Design review of a nanobody against a cyclase

The target is a cyclase from Actinomycetes bacterium.

Target sequence: MITLFIRHGVNDFDSFKKGYDDLKPIRDKLGVLKDAMYTEVGNENNITVTHTFATQELVDNFLTSSELQAAVNDLGVIADSFTAVITEQV

Starting nanobody, numbered sequentially along the chain: QVQLVESGGGLVQPGGSLRLSCAASGFTLRRHFMSWVRQAPGEGFEWVSSITSTGKTGDGDSAKGRFTTSRDDAKNTLYLQMSNLQPEDTGVYYCATAAFAFFRGPDSSWGQGTQVTVSS

Co-folded model of the target and the binder:
């Protein structure tokens, strides 16, 4: 099991949340088995998202998806605040 | 220290080809998700292509069918082979770690860029 941890700021939480939820069919198609969203305590515009995958190959498909990359442009992500880490449970 | 140095840019005529290089030092390039990103004069950044640690590649719409991303593990170098270049491909080309598409953050590393100019 591999979990992709993504953190970034957003311009507006409600708009981001709605757009993120609308993209679930794309995430499901790309093999995301479980997702979760968190906000920083006291700062709802600092988002952490987790995506769990069965294999590294599925993570690679997710990261190289032209369809997903086009869709995330409209989510209101603050581009200079972005980090992502591919993790495995120890 | 982590360093990325792009090279191989230049002036070409429409329909021409270029091969860009990104030499990495301070880390092993193969272990990272790597991306090519470009910026035209007065424009924002645009995702060109990426290669994963397993060698899978993905291309942005503007690069699809024309550009090929590869790496040479022995030289710790990332490549972008560009063909059928058009004036719209003019810009500064960067290689980057820890970036997703055109997103960047405090953990990302970018090179200085290499200029590509396509003009008749």
């Amino acid at each position: 099991m591999i979990t992709l941890f993504i953190r970034h700021g957003v311009n507006d939480f409600d708009s981001f949340k709605k757009g993120y939820d609308d993209l679930k069919p794309i995430r499901d198609k790309l093999g995301v088995l479980k997702d979760a969203m968190y906000t920083e305590v006291g700062n709802e515009n600092n988002i952490t998202v987790t995506h769990t995958f069965a294999t590294q190959e599925l993570v690679d498909n997710f990261l190289t998806s032209s369809e997903l990359q086009a869709a995330v442009n409209d989510l209101g992500v603050i581009a200079d605040s972005f980090t992502a880490v591919i993790t495995e449970q120890v | 220290q982590v360093q990325l140095v792009e090279s191989g840019g230049g002036l070409v005529q429409p329909g021409g080809s270029l091969r860009l290089s990104c030499a990495a030092s301070g880390f092993t390039l193969r272990r990272h998700f790597m991306s090519w990103v470009r910026q035209a004069p007065g424009e924002g950044f645009e995702w060109v292509s990426s290669i994963t640690s397993t060698g899978k590649t993905g291309d942005g719409d503007s690069a699809k069918g024309r550009f090929t991303t590869s790496r040479d593990d022995a030289k710790n170098t990332l490549y972008l082979q560009m063909s059928n270049l058009q004036p719209e491909d003019t810009g500064v080309y960067y290689c980057a770690t820890a970036a997703f598409a055109f997103f960047r953050g405090p953990d990302s590393s970018w090179g200085q860029g290499t200029q590509v100019t396509v003009s008749s």

Every structure and effect described here is a computational prediction, not a measurement.

1. I'd call Phe103 to Tyr, in the binder's CDR3, a predicted loser for binding. Both rings lie against target Val72, Val77, Ala79 and Phe82, and tyrosine adds a hydrogen bond to the Val72 backbone. That bond may not repay the cost of placing a hydroxyl among nonpolar groups, and binder Thr54 also loses its packing against target Asp60. The starting sequence remains the working design.

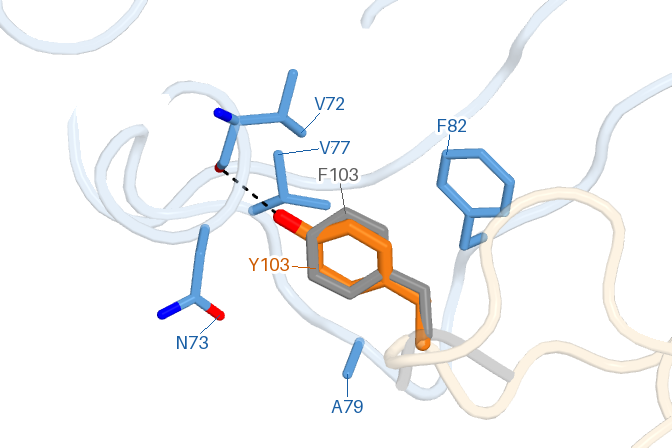
Phe103 to Tyr, with the old side chain gray, the new one orange, and target Val72, Asn73, Val77, Ala79 and Phe82 blue. These views use one predicted model apiece and draw its polar contacts as dashes; only those that persist from model to model count as bonds in the text.

2. The complex bearing Gly105 to Phe, also in CDR3, is predicted to be far looser than with the working design. The glycine makes a main-chain hydrogen bond with the backbone of target Phe82, whereas the mutant cannot be placed reliably on the target. Such a close approach of two backbones probably leaves no room for a ring.

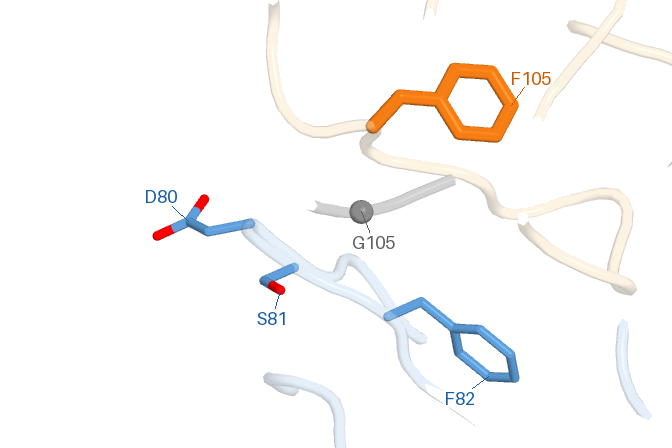
Gly105 to Phe, with target Asp80, Ser81 and Phe82.

3. Once Phe103 is changed to Asp, the modelled interaction is greatly strengthened, and this mutant becomes the working design. Aspartate keeps target Phe82 but gives up Val72, Val77 and Ala79. Binder Phe33 and Trp47 now reach target Thr64, and binder Lys56 hydrogen-bonds to target Asn61, while some contacts with target Asp60 and Thr83 go. A charged residue that prefers water may let CDR3 settle differently, reseating the whole binder.

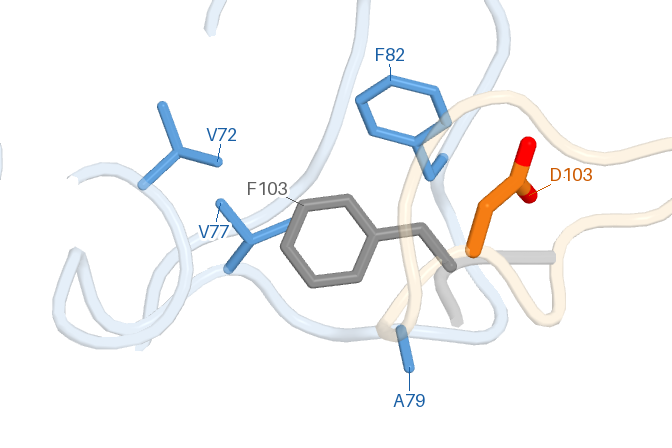
Phe103 to Asp, with target Val72, Val77, Ala79 and Phe82.

4. A substitution is made in CDR2: Ser50 to Arg. The predicted outcome for binding is a steep decline. Serine only grazes target Thr64, while arginine reaches target Leu63 and hydrogen-bonds to its backbone. Despite some gains elsewhere, binder Phe100, Phe33 and Lys64 lose contacts with target Leu63, Thr64 and Ser66, respectively, suggesting that the long side chain crowds out its neighbors.

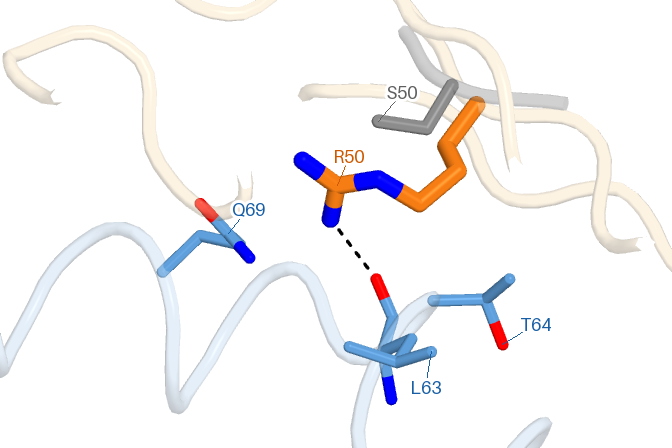
Ser50 to Arg, with target Leu63, Thr64 and Gln69.

5. The Gly105 to Asn mutant, set against the working design, is a much weaker binder in the prediction. The glycine backbone now pairs with that of target Ala79, and with asparagine no dependable binding arrangement emerges. Even a modest polar side chain is poorly tolerated, so the loop may need glycine's backbone freedom as well as its small size.

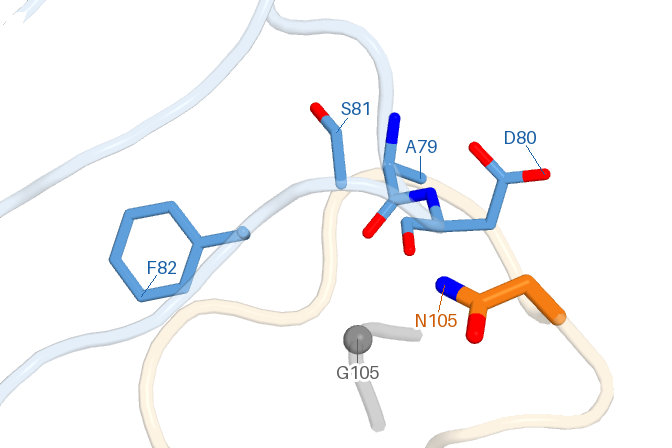
Gly105 to Asn, laid onto the earlier design's pose, with target Ala79, Asp80, Ser81 and Phe82.

6. Carrying Gly58 to Lys in CDR2, the binder is expected to attach far less firmly. Glycine just brushes target Thr64, and the mutant's position on the target is too uncertain to assign contacts. The faint original contact may reflect a tight space that cannot take a long, charged side chain.

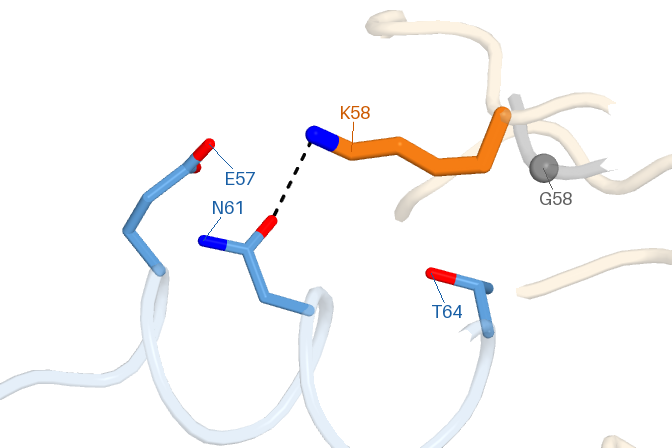
Gly58 to Lys, with target Glu57, Asn61 and Thr64.

7. I'd call Thr52 to Val, in CDR2, a heavy loser for predicted binding. Threonine rests against target Asp60, while valine also touches Leu63 and Thr64. The binder shifts, gaining some contacts, but its Phe33 and Trp47 leave target Thr64 and its Ala99 loses a backbone hydrogen bond to target Gln69. The two side chains are similar in size, so a hydroxyl probably suits the neighboring carboxylate better than a methyl does.

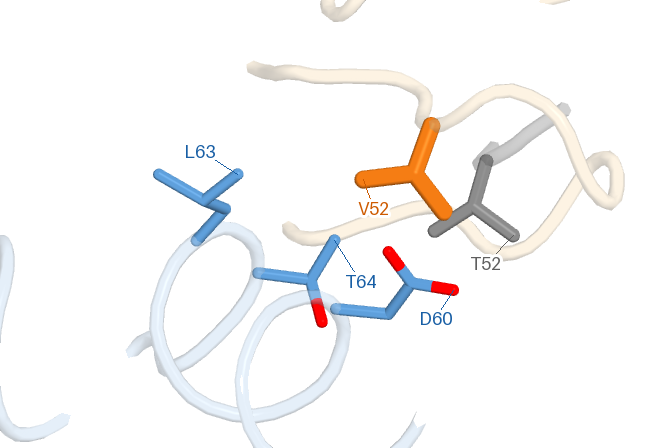
Thr52 to Val, with target Asp60, Leu63 and Thr64.

8. With Gly58 to Leu, the computed complex is much looser than with the working design. The light touch on target Thr64 gives way to a model with no trustworthy placement. Since a hydrophobic side chain fares poorly just as a charged one does, the likelier problem is bulk or lost backbone flexibility.

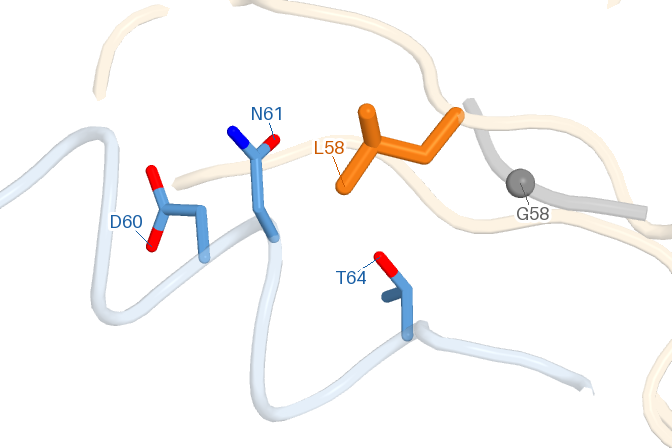
Gly58 to Leu, with target Asp60, Asn61 and Thr64.

9. Once Phe100 to Tyr is made in CDR3, the predicted interaction is severely undermined. Phenylalanine nestles among target Leu63, Gln69, Val72 and Phe82, but the mutant finds no convincing fit. The only chemical difference is a hydroxyl, which this largely nonpolar site presumably can neither accommodate nor satisfy with a hydrogen bond.

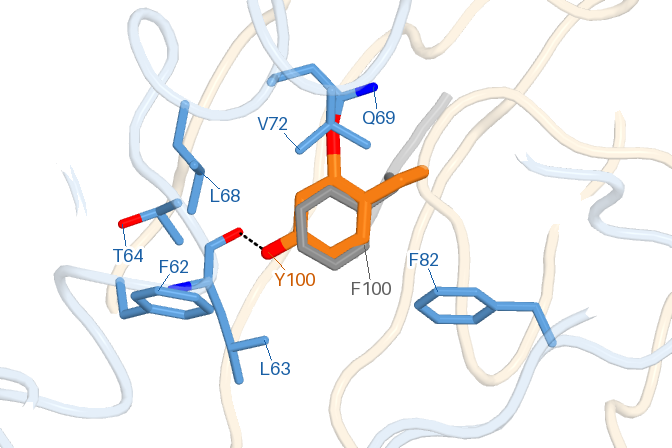
Phe100 to Tyr, with target residues including Leu63, Gln69, Val72 and Phe82.

10. Asp107 to Gly is introduced in CDR3, and the computed result is a decline in binding. Aspartate makes only marginal contact with target Thr83, and glycine has no consistent partner. So small a change in contacts does not explain the result, though glycine may leave the loop too mobile.

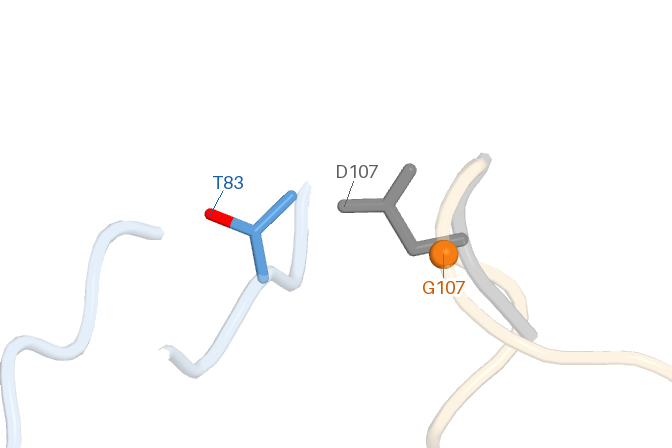
Asp107 to Gly, with target Thr83.

11. Set against the working design, the CDR1 mutant Phe33 to Ile is a stronger predicted binder, and the substitution is carried forward alongside Asp103. Phenylalanine touches target Leu63 and Thr64. Isoleucine keeps only Leu63, while binder Thr52 regains the hydrogen bond to target Asp60 that it has in the starting design. The smaller hydrophobic group may cover Leu63 while letting CDR2 sit more comfortably.

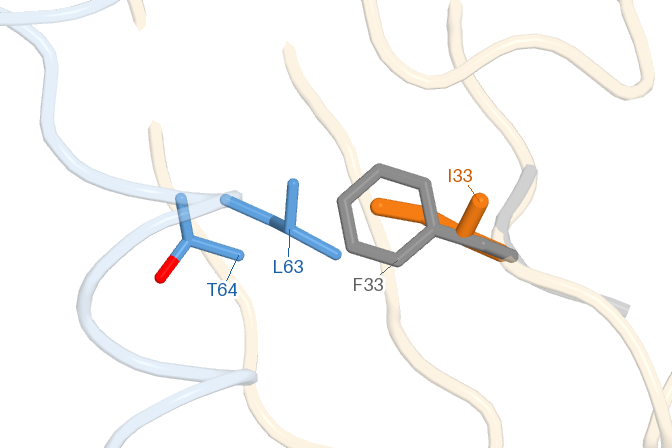
Phe33 to Ile, with target Leu63 and Thr64.

12. With Pro106 to Ala in CDR3, the binder is predicted to hold the target much less firmly. Proline lies against target Thr83, whereas alanine merely skims target Asp80, and binder Trp47 loses target Thr64. Proline's ring restricts the backbone, so it plausibly shapes the loop as well as supplying a contact.

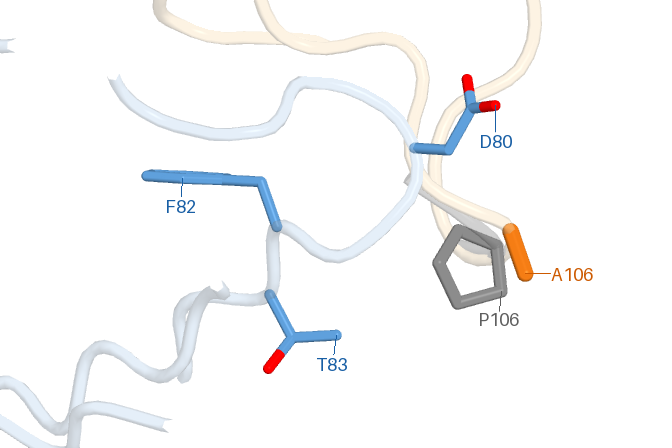
Pro106 to Ala, with target Asp80, Phe82 and Thr83.

13. I'd rate Phe102 to Trp, in CDR3, a loser for modelled binding. In the working design, Phe102 covers target Val72, Val77 and Phe82, much of the patch that binder Phe103 occupies at the start. Tryptophan keeps these and adds packing and a hydrogen bond with target Asn73, but binder Trp47 parts from target Thr64. The larger ring may gain locally at the expense of the overall fit.

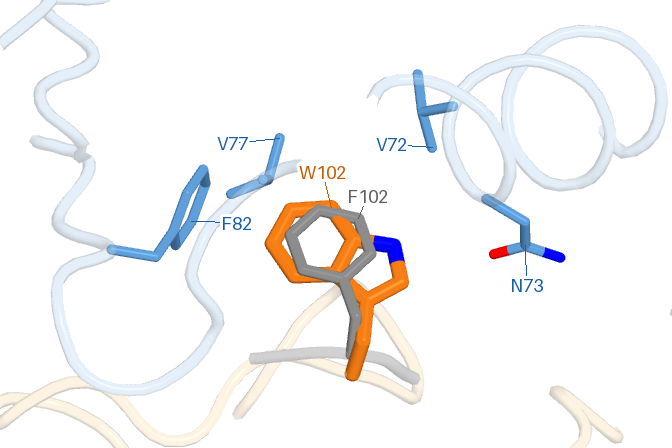
Phe102 to Trp, with target Val72, Asn73, Val77 and Phe82.

14. The complex formed with Ile33 to Leu is expected to be looser than with the working design. Both isomers touch target Leu63 and nothing else changes at the interface, so the contacts offer no explanation. Isoleucine's branching next to the backbone may simply suit this position better.

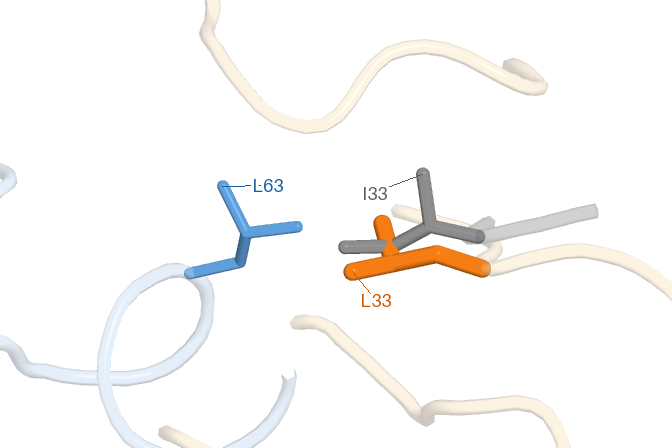
Ile33 to Leu, with target Leu63.

15. Once Pro106 is changed to Arg, the computed interaction is greatly weakened. As with alanine, packing against target Thr83 gives way to a glancing contact with Asp80, and binder Trp47 loses target Thr64. No salt bridge to Asp80 appears. The same pattern from such different side chains points to the loss of proline itself.

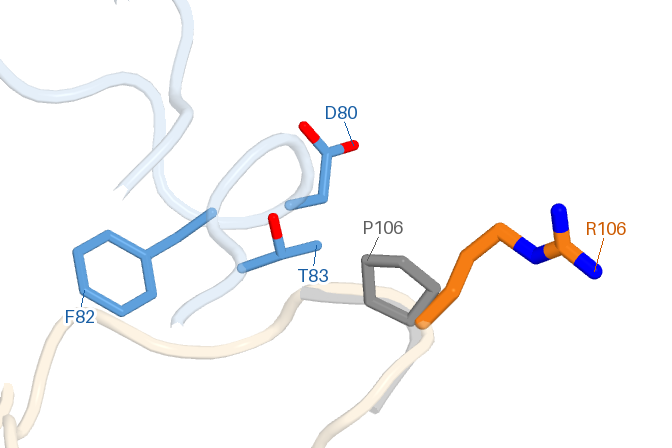
Pro106 to Arg, with target Asp80, Phe82 and Thr83.

16. The binder receives Asp103 to Ala, and the outcome is a large decline in predicted binding. Either residue touches target Phe82. Binder Asp107 gains contact with target Thr83, but binder Trp47 leaves target Thr64 and binder Thr52 loses its hydrogen bond to target Asp60. Aspartate's advantage therefore seems to go beyond being smaller than phenylalanine, and may lie in its charge or its effect on loop shape.

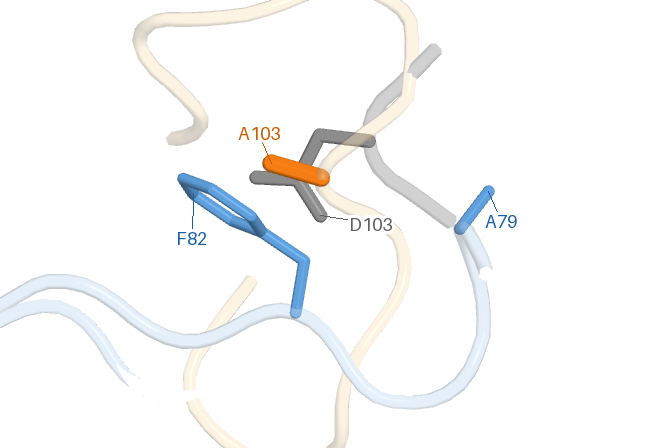
Asp103 to Ala, with target Ala79 and Phe82.

17. The Gly105 to Pro mutant is predicted to be a far weaker binder than the working design. Glycine's main-chain pairing with target Ala79 gives way to an unreliable model of the complex. Proline lacks an amide hydrogen and cannot adopt many of glycine's backbone angles. Taken with phenylalanine and asparagine, it suggests that this position needs glycine.

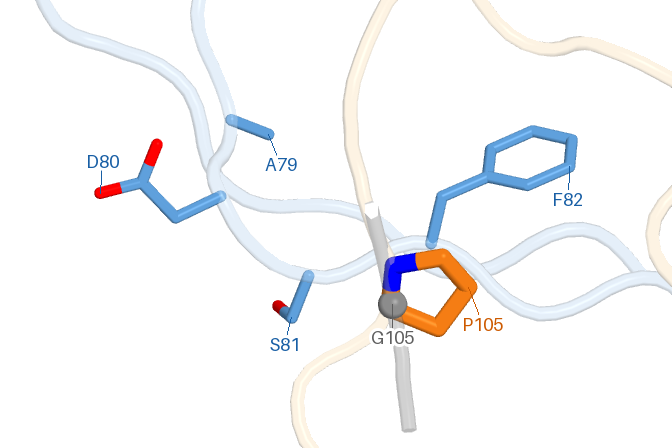
Gly105 to Pro, with target Ala79, Asp80, Ser81 and Phe82.

18. Carrying Ala99 to Met in CDR3, the binder is expected to attach more firmly, and the substitution is kept. The backbone hydrogen bond to target Gln69 survives, and the side chain now reaches target Leu4, Leu63, Ala84 and Ile86. Flexible, nonpolar methionine appears to fill a space between helix and strands that alanine is too short to enter. Meanwhile, binder Phe100 gives up target Leu63, and binder Asp61 replaces binder Lys64 in hydrogen-bonding to target Ser66.

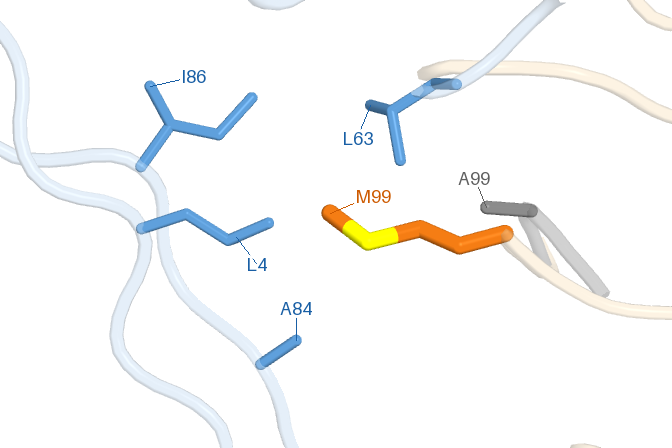
Ala99 to Met, with target Leu4, Leu63, Ala84 and Ile86.

The best design overall combines Phe33 to Ile, Ala99 to Met and Phe103 to Asp. It is predicted to bind far better than the starting nanobody, and its interface is modelled with confidence.

Final sequence: QVQLVESGGGLVQPGGSLRLSCAASGFTLRRHIMSWVRQAPGEGFEWVSSITSTGKTGDGDSAKGRFTTSRDDAKNTLYLQMSNLQPEDTGVYYCATAMFAFDRGPDSSWGQGTQVTVSS

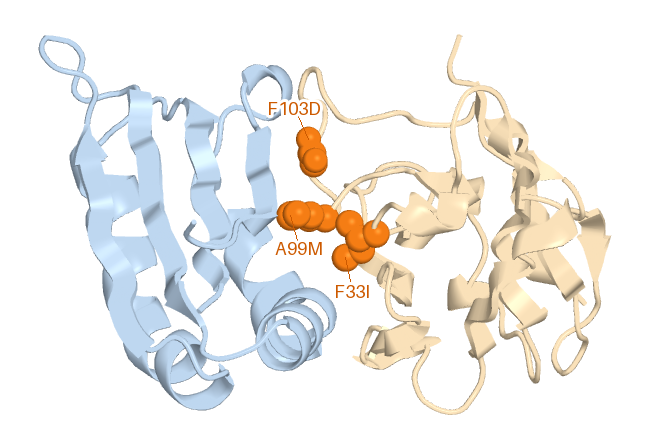
The whole final complex, with the target pale blue, the binder pale orange, and the substituted side chains Ile33, Met99 and Asp103 as orange spheres.

The predictions favor a binder that covers this target's nonpolar surface with closely fitted hydrophobic side chains. Binder Met99 reaches toward target Leu4, Ala84 and Ile86, binder Phe100 and Phe102 share target Val72 and Phe82, and binder Ile33 meets target Leu63. Further along CDR3, loop shape seems to matter most. The preferred residues are aspartate at 103, glycine at 105, which joins Arg104 in backbone pairing with target Ala79, and proline at 106 against target Thr83.

The rest of the modelled interface is more polar. Binder Thr52 and Thr54 hydrogen-bond to target Asp60, binder Lys56 to target Asn61, and binder Asp61 to target Ser66, while framework Trp47 lies across target Thr64, Ser66 and Gln69. Of these binder positions only 52 is tested, and it favors keeping its hydroxyl.

The predictions argue against side chains at binder positions 58 and 105, arginine at 50, tyrosine at 100, tryptophan at 102, glycine at 107 and replacing Pro106. They also favor judging a substitution by the whole interface, since Tyr103, Arg50 and Trp102 each add a hydrogen bond, yet each loses contact elsewhere and lowers predicted binding.